Side-chain swaps in a nanobody against a halobacterial nucleotidyltransferase domain-containing protein

The target is a nucleotidyltransferase domain-containing protein from Halobacteria: MRLSETNLRRLRDLCLEHYREEESNIRSIILYGGAAKNFVGDEHEPGDFDLNVFFSDQASISSTHGRPEIIGEYDDLEVEVMRNRVPDGMSVRQYVEAQDSKRWRRIREEPIVCIYPGIKRETWE

The starting nanobody, numbered sequentially along its chain: QVQLVESGGGLVQVGGSLRLSCVVSGSIRNFNVLGWYRQAPGKRREMVADIFSSGTAYYAGSVKGRFTISRDNAKKTSYLQMNNVKPEDTGVYYCRLESRSRYWGQGTQVTVSS

This is the structural model for those sequences.
Amino acid sequence: MRLSETNLRRLRDLCLEHYREEESNIRSIILYGGAAKNFVGDEHEPGDFDLNVFFSDQASISSTHGRPEIIGEYDDLEVEVMRNRVPDGMSVRQYVEAQDSKRWRRIREEPIVCIYPGIKRETWE
Amino acid sequence: QVQLVESGGGLVQVGGSLRLSCVVSGSIRNFNVLGWYRQAPGKRREMVADIFSSGTAYYAGSVKGRFTISRDNAKKTSYLQMNNVKPEDTGVYYCRLESRSRYWGQGTQVTVSS
């Protein structure tokens, strides 16, 4: 397994730096895709780093429609973010479960790792 | 236009010290990441250290405890203090800025001799 918790902390900090002005409105940062599979023990080599960032409804950030935002690189691989505004009174899990797109159905069926506010496997916040 | 200029490279004896500097010119966001990478002949460019606008720093395992990265936000400058250098530290050291885009400096040679 090539990714460590130190690698995930650095990835978290890259994401937080990008969204520093909205940091108080970030509820969680979730790693998914090949990098999440790699962290949990698969020998899958990631082609990029895929993040879902969940903001409170007070954030001045719009939800991503279409292509992810490229926020930087980690070891020559792009760091890609999907932004999500979570309505007040709704948990991140409830928000994710309410999504009905092909993308969200796939994401829910594969490994995830919360990397903010803390590093935890298979949790959304 | 954003440019990165490294300085301070050169010849240093095993166990010695060297300080690299990187000055960023042009307009950049206050929130950014400054870093140092290096490349030895025949090897891939590798991360050495980076430092966030908060002051939080990360290091490659091979340099941890020997190298220190710092930044002066007013001067838009990062510094890499290299202590107790080893032959394996020889290479071209590149400054990197992560802001809205990725920027690289031209590189500065560090050669560790016995």

All structures here are modeled, so every effect on binding is a prediction rather than a measurement.

1. The first mutant combines N32D in CDR1 with F52L in CDR2. The binder's Asn32 makes a backbone hydrogen bond to target Glu17, and its Phe52 rests on the target's helical Asp13, Leu14 and Glu17. The calculation strongly disfavors the pair, so the starting design remains the parent. No reliable binding pose emerges. Leucine may cover the helix poorly, and aspartate may repel Glu17.

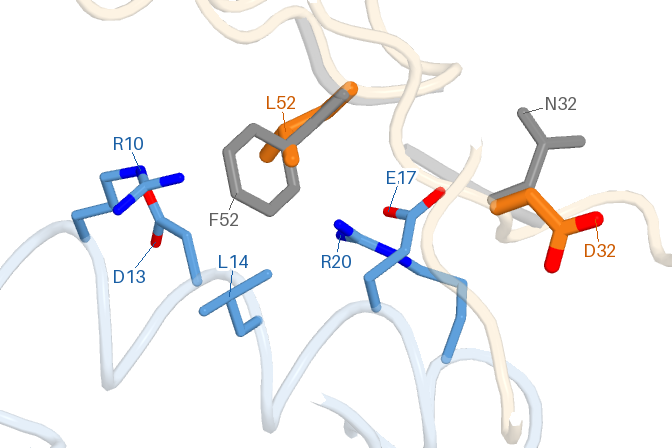
F52L and N32D on the parent's pose near target Asp13, Leu14 and Glu17, with old side chains gray, new ones orange and target residues blue. Dashes in these pictures mark polar contacts in a single prediction; the description keeps to bonds found in a majority of the models.

2. R29P replaces a CDR1 arginine that hydrogen-bonds to the backbone of target His18, while S54R replaces a CDR2 serine with no lasting contact. Together they are expected to hurt and are dropped. The model cannot place this mutant with confidence; proline may distort CDR1, or the new arginine may crowd CDR2.

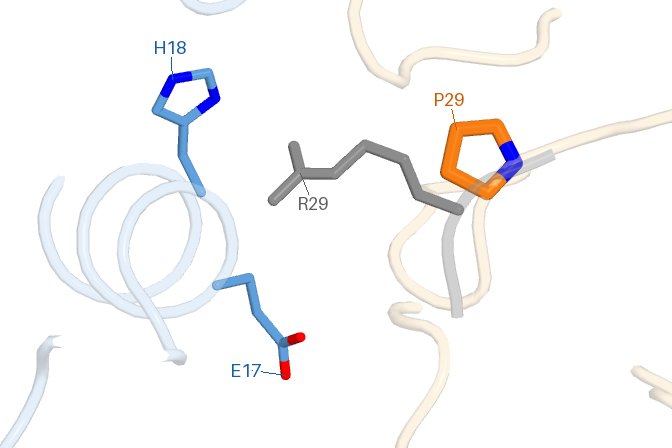
R29P beside target Glu17 and His18.

3. R29S removes the same arginine from target His18, and E98L changes a CDR3 glutamate that grazes target Ile71 and Gly72. Predicted binding is about the same, and the parent stays. Ser29 makes no steady contact, while Leu98 settles against target Gly72. A loss and a gain may cancel, or neither may matter much.

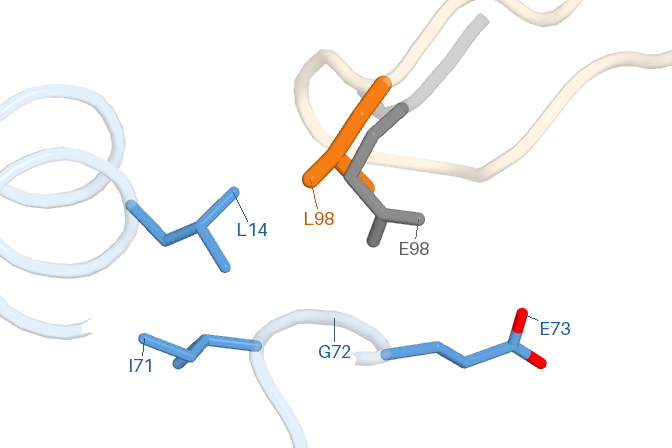
E98L with target Leu14, Ile71, Gly72 and Glu73.

4. In CDR1, F31D removes a ring lying against target Arg20 and Glu21. In CDR2, D50Y removes the salt-bridge partner of target Arg10. This mutant is disfavored by the calculation and set aside. Its pose is uncertain, but losing the charge pair is a plausible cost, as is bringing an acid toward Glu21.

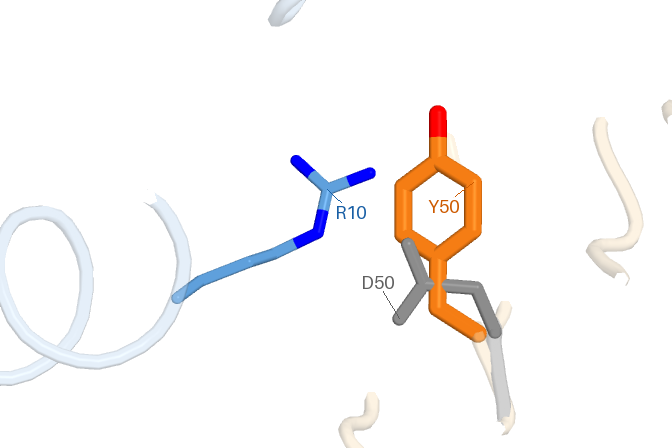
D50Y on the parent's pose, beside target Arg10.

5. N32G alters the residue whose backbone bonds to target Glu17, and E98L again replaces the glutamate at the edge of target Ile71 and Gly72. The combination is expected to help and becomes the parent. Gly32 only brushes Glu17, and Leu98 lightly meets target Leu14, Ile71 and Gly72. Binder Phe31 loses its packing on target Arg20 and Glu21, and binder Arg96 approaches the like charge of target Arg10. These contacts do not explain the gain. Glycine may relax the loop, and leucine may suit a partly nonpolar patch better than an acid does.

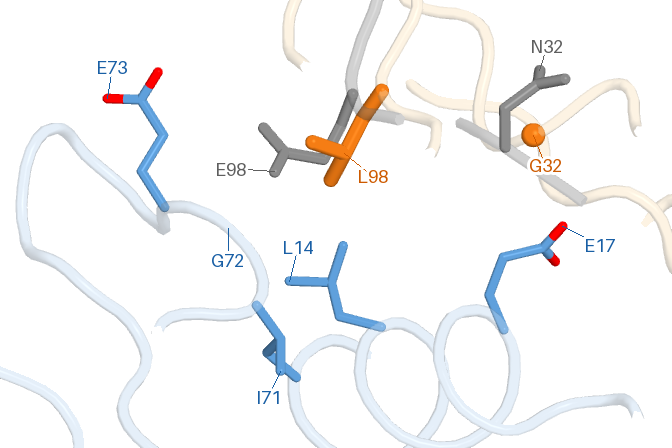
E98L and N32G with target Leu14, Glu17, Ile71 and Gly72.

6. F31L trims a CDR1 residue that now just skims target Glu17, and S101G changes a CDR3 serine with no stable partner. The calculation favors the mutant, and both swaps carry forward. Leu31 has only glancing contact with target Glu17 and Arg20, and Gly101 has no steady contact, so any benefit may lie in loop shape.

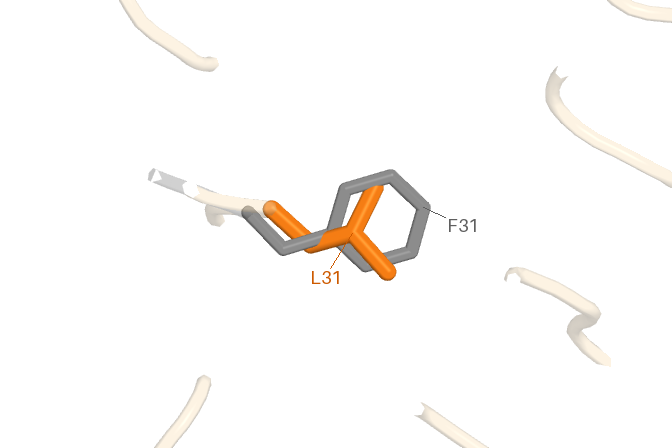
F31L, with no target residue near enough to draw.

7. N30S changes a CDR1 asparagine that brushes target Arg20. With it, Y58F removes the hydroxyl from a CDR2 tyrosine that lies across target Thr6, Arg9, Arg10 and Asp13, hydrogen-bonding to Asp13 and the Arg9 backbone. The pair is expected to hurt greatly and is not kept. No dependable pose is found. Phenylalanine cannot make side-chain hydrogen bonds, a likely cause, although this mutant does not separate the swaps.

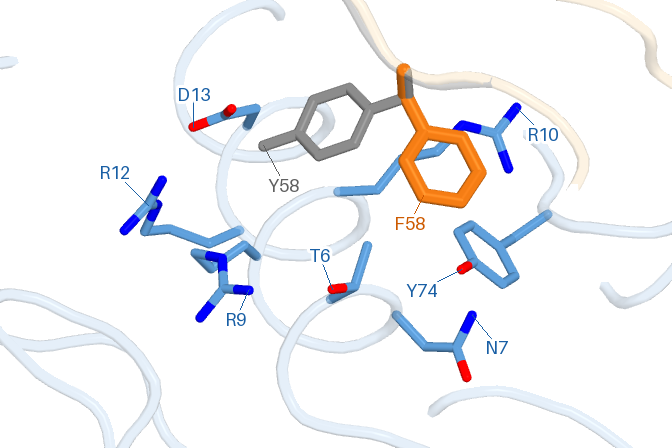
Y58F on the parent's pose, near target Thr6, Arg9, Arg10 and Asp13.

8. R100G removes a CDR3 arginine that has no consistent contact with the target. Favored by the calculation, this mutant becomes the parent. Gly100 merely grazes target His18, but contacts shift elsewhere. Binder Arg29 gains a salt bridge to target Glu21, framework Tyr37 bonds to the backbone of target Glu73 and leans on Asp75, and binder Arg96 is no longer close to target Arg10. A smaller, more flexible CDR3 probably lets the whole nanobody seat better.

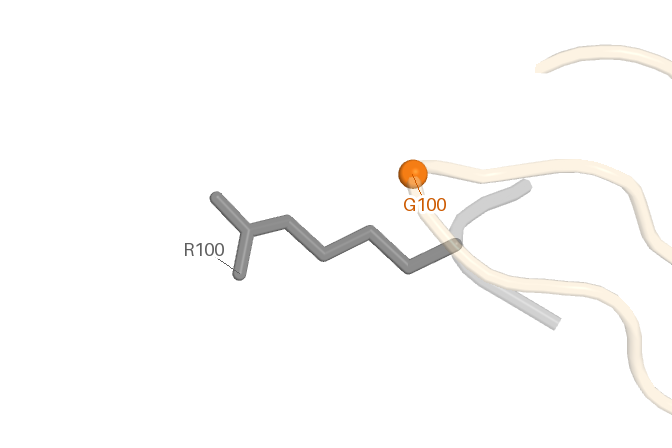
R100G, with no target residue within drawing range.

9. R29K and D50W alter two salt bridges, from binder Arg29 to target Glu21 and from binder Asp50 to target Arg10. The calculation weighs heavily against them, and the parent stands. The binding geometry becomes uncertain. Lysine keeps its charge, so suspicion falls more on the bulky, neutral tryptophan, in line with the mutant containing D50Y.

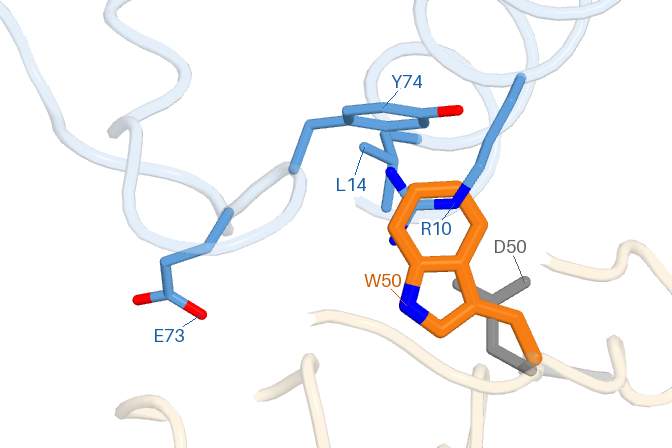
D50W on the parent's pose, among target Arg10, Leu14, Glu73 and Tyr74.

10. N30L replaces the asparagine now resting on target Arg20, and F52Y adds a hydroxyl to the ring covering target Arg10, Asp13, Leu14 and Glu17. These swaps are expected to hurt badly and are discarded. The model settles on no clear pose. The hydroxyl may lack room against the helix, though leucine at a polar site could also contribute.

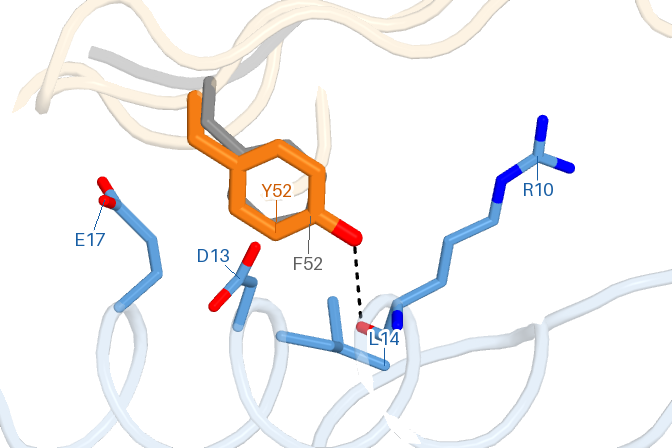
F52Y with target Arg10, Asp13, Leu14 and Glu17.

11. Y58I, made alone, replaces the tyrosine that spans target Thr6, Arg9, Arg10 and Asp13. It is strongly disfavored by the calculation and goes no further. With no trustworthy pose remaining, Tyr58 appears to be an anchor. A branched aliphatic side chain offers neither its flat face nor its hydrogen-bonding tip.

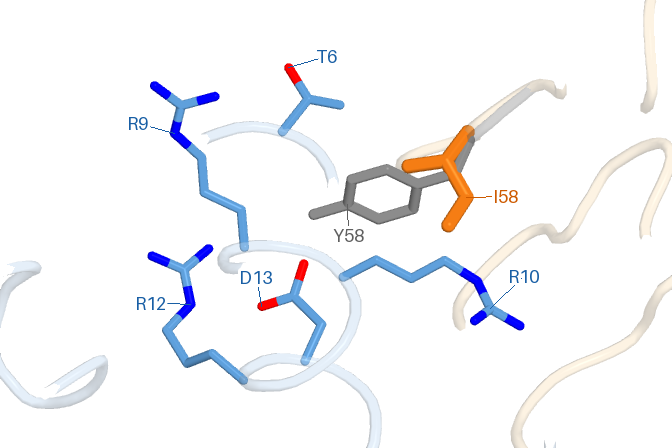
Y58I on the parent's pose, near target Thr6, Arg9, Arg10 and Asp13.

12. R102F changes a CDR3 arginine that lies against target Ile70 and forms a salt bridge with Glu73. The swap is expected to hurt considerably, so arginine stays. Phe102 still packs against target Gly72 and Glu73, but the bridge is gone. Framework Tyr37 and Arg44 lose contacts with target Glu73, Asp75 and Asp76, and binder Arg96 again nears target Arg10. The charge pair seems to hold this side of the interface in register.

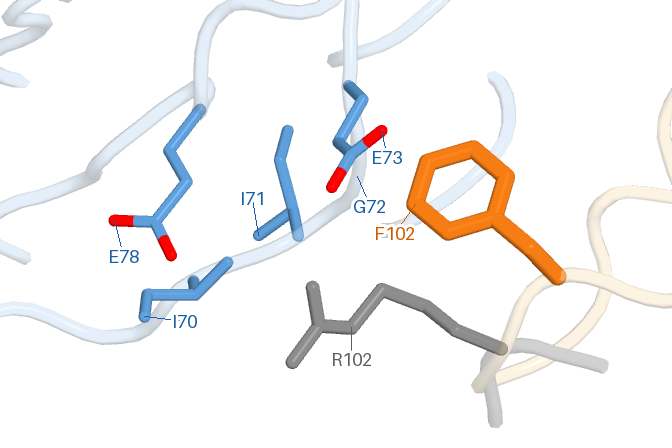
R102F beside target Ile70, Gly72 and Glu73.

13. V33I in CDR1 and S53D in CDR2 both change partners of target Glu17, which Val33 touches and Ser53 hydrogen-bonds through backbone and side chain. The calculation strongly disfavors the mutant, and neither swap is retained. No convincing complex is modeled. Aspartate probably turns a hydrogen bond into repulsion between acids, and isoleucine may add crowding.

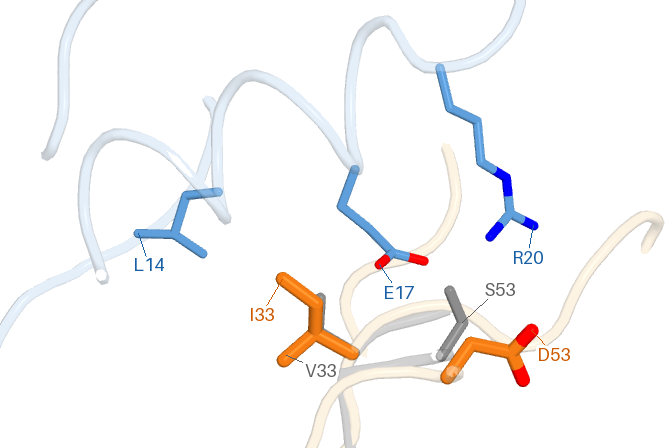
V33I and S53D on the parent's pose, near target Leu14, Glu17 and Arg20.

14. L98N puts a polar amide in place of the CDR3 leucine sitting on target Gly72. This is expected to hurt substantially, and leucine is kept. Asn98 finds no steady partner, binder Arg29 loses target Glu21, and binder Tyr37 loses target Glu73 and Asp75. A nonpolar side chain over the glycine apparently supports contacts well beyond its own.

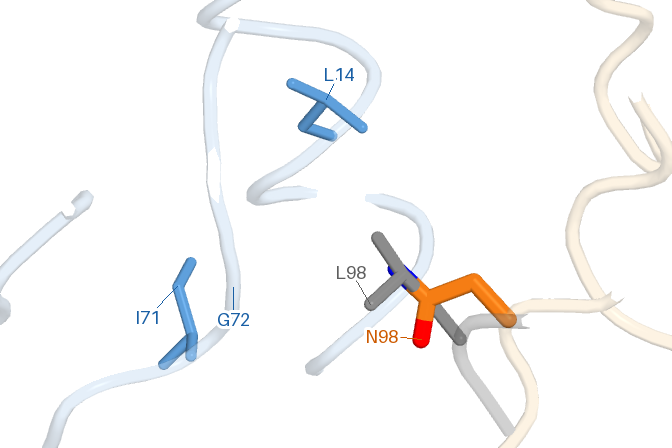
L98N with target Leu14, Ile71 and Gly72.

15. F52Y and Y58D change both CDR2 rings that cover the target helix around Arg10 and Asp13. Heavily disfavored by the calculation, the pair is dropped. The mutant cannot be placed reliably. Asp58 would give up the ring and bring a negative charge near target Asp13, so the share due to F52Y is unknown.

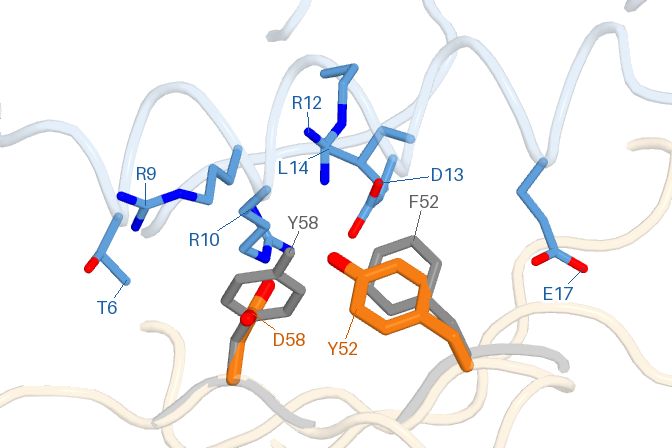
Y58D and F52Y on the parent's pose, along target Arg9, Arg10, Asp13 and Glu17.

16. N30R replaces the asparagine against target Arg20, and L98D the leucine against target Gly72. The swaps are expected to hurt, leaving the parent unchanged. Arg30 still touches Arg20 but sets two positive charges side by side. Asp98 makes no lasting contact, and binder Arg29 and Tyr37 lose the same partners as with L98N, which again suggests a preference for a nonpolar residue at 98.

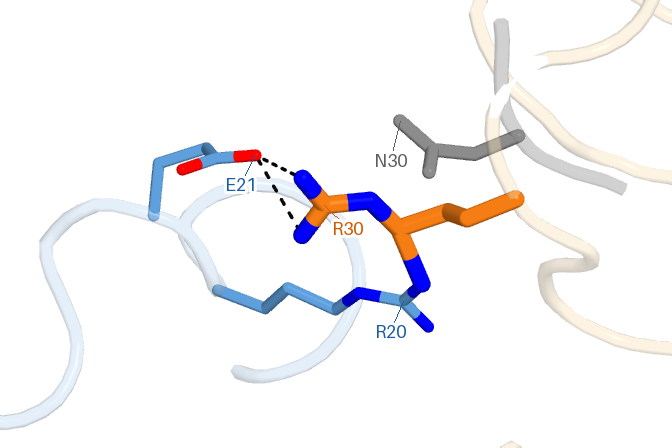
N30R beside target Arg20 and Glu21.

17. N30S now shortens the neighbor of target Arg20 with no accompanying swap. The calculation is essentially indifferent, and the parent keeps Asn30. Ser30 trades packing for a hydrogen bond to Arg20, apparently an even exchange. This points to Y58F as the harmful swap in mutant 7, although the parent there differs.

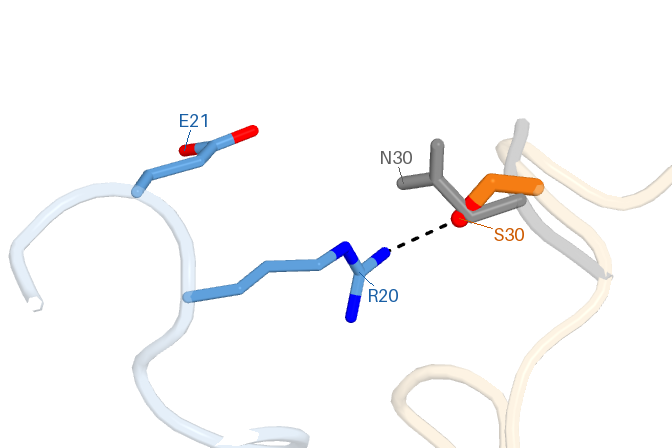
N30S beside target Arg20 and Glu21.

18. F52R and Y58P replace the two rings that together cover the target helix from Thr6 to Glu17. They are expected to hurt severely and are not adopted. The pose is unresolved. Arginine would put charge near target Leu14 and Arg10, while proline loses the tyrosine's hydrogen bonds and may bend the binder's backbone.

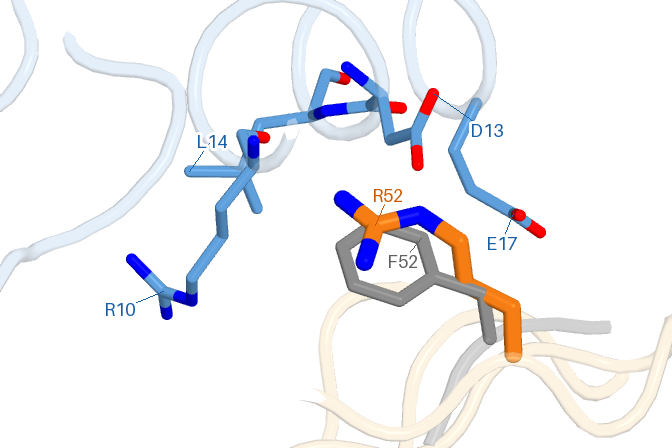
F52R on the parent's pose, facing target Arg10, Asp13, Leu14 and Glu17.

19. F52Y again modifies the ring over target Leu14, while Y58S replaces the tyrosine bonded to target Arg9 and Asp13. The calculation strongly disfavors this mutant, and the parent is retained. No secure pose results. Serine has a hydroxyl but is probably too short to reach the same partners. Every mutant containing F52Y fares poorly, yet none tests it alone.

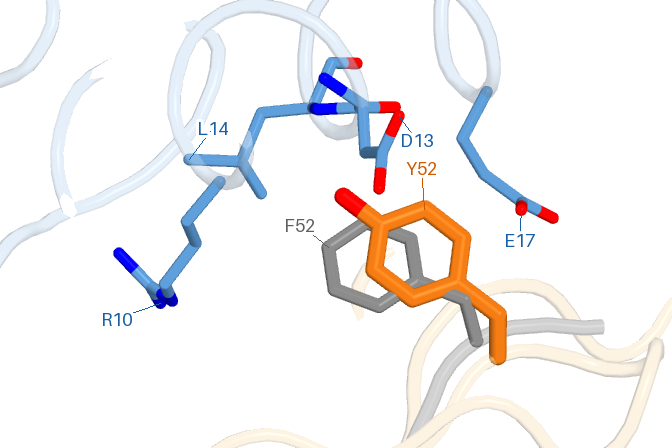
F52Y on the parent's pose, facing target Arg10, Asp13, Leu14 and Glu17.

The best design overall is mutant 8, which carries F31L, N32G, E98L, R100G and S101G. The calculation strongly favors it over the starting nanobody and models its interface with confidence.

Its sequence is: QVQLVESGGGLVQVGGSLRLSCVVSGSIRNLGVLGWYRQAPGKRREMVADIFSSGTAYYAGSVKGRFTISRDNAKKTSYLQMNNVKPEDTGVYYCRLLSGGRYWGQGTQVTVSS

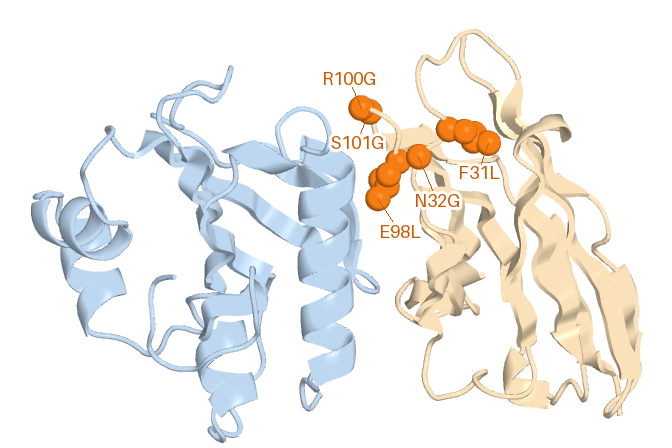
The final complex, with the target pale blue, the binder pale orange and side chains that differ from the start as orange spheres.

Against this target, the predictions favor a binder that holds the helical face with CDR2. Binder position 58 is best served by tyrosine, whose ring covers the helix while its hydroxyl offers hydrogen bonding. The favored design also keeps phenylalanine at 52 over target Leu14, an acid at 50 for target Arg10, and the small Ser53 and Val33 around target Glu17. The evidence for those four positions comes only from paired swaps.

On the target's strand, the predictions favor leucine at binder position 98 over Gly72 and arginine at 102, which joins binder Arg96 in pairing with Glu73. Framework Tyr37, Arg44, Arg45 and Met47 extend the interface to target Asp75 and Asp76, while binder Arg29 reaches target Glu21. Position 30 accepts asparagine or serine. Glycine is favored at 100, and the glycines at 32 and 101 and leucine at 31 belong to favored pairs.

The calculation argues against replacing the CDR2 rings, exchanging salt bridges for aromatic bulk, making position 98 polar, or placing acids beside target Asp13 and Glu17.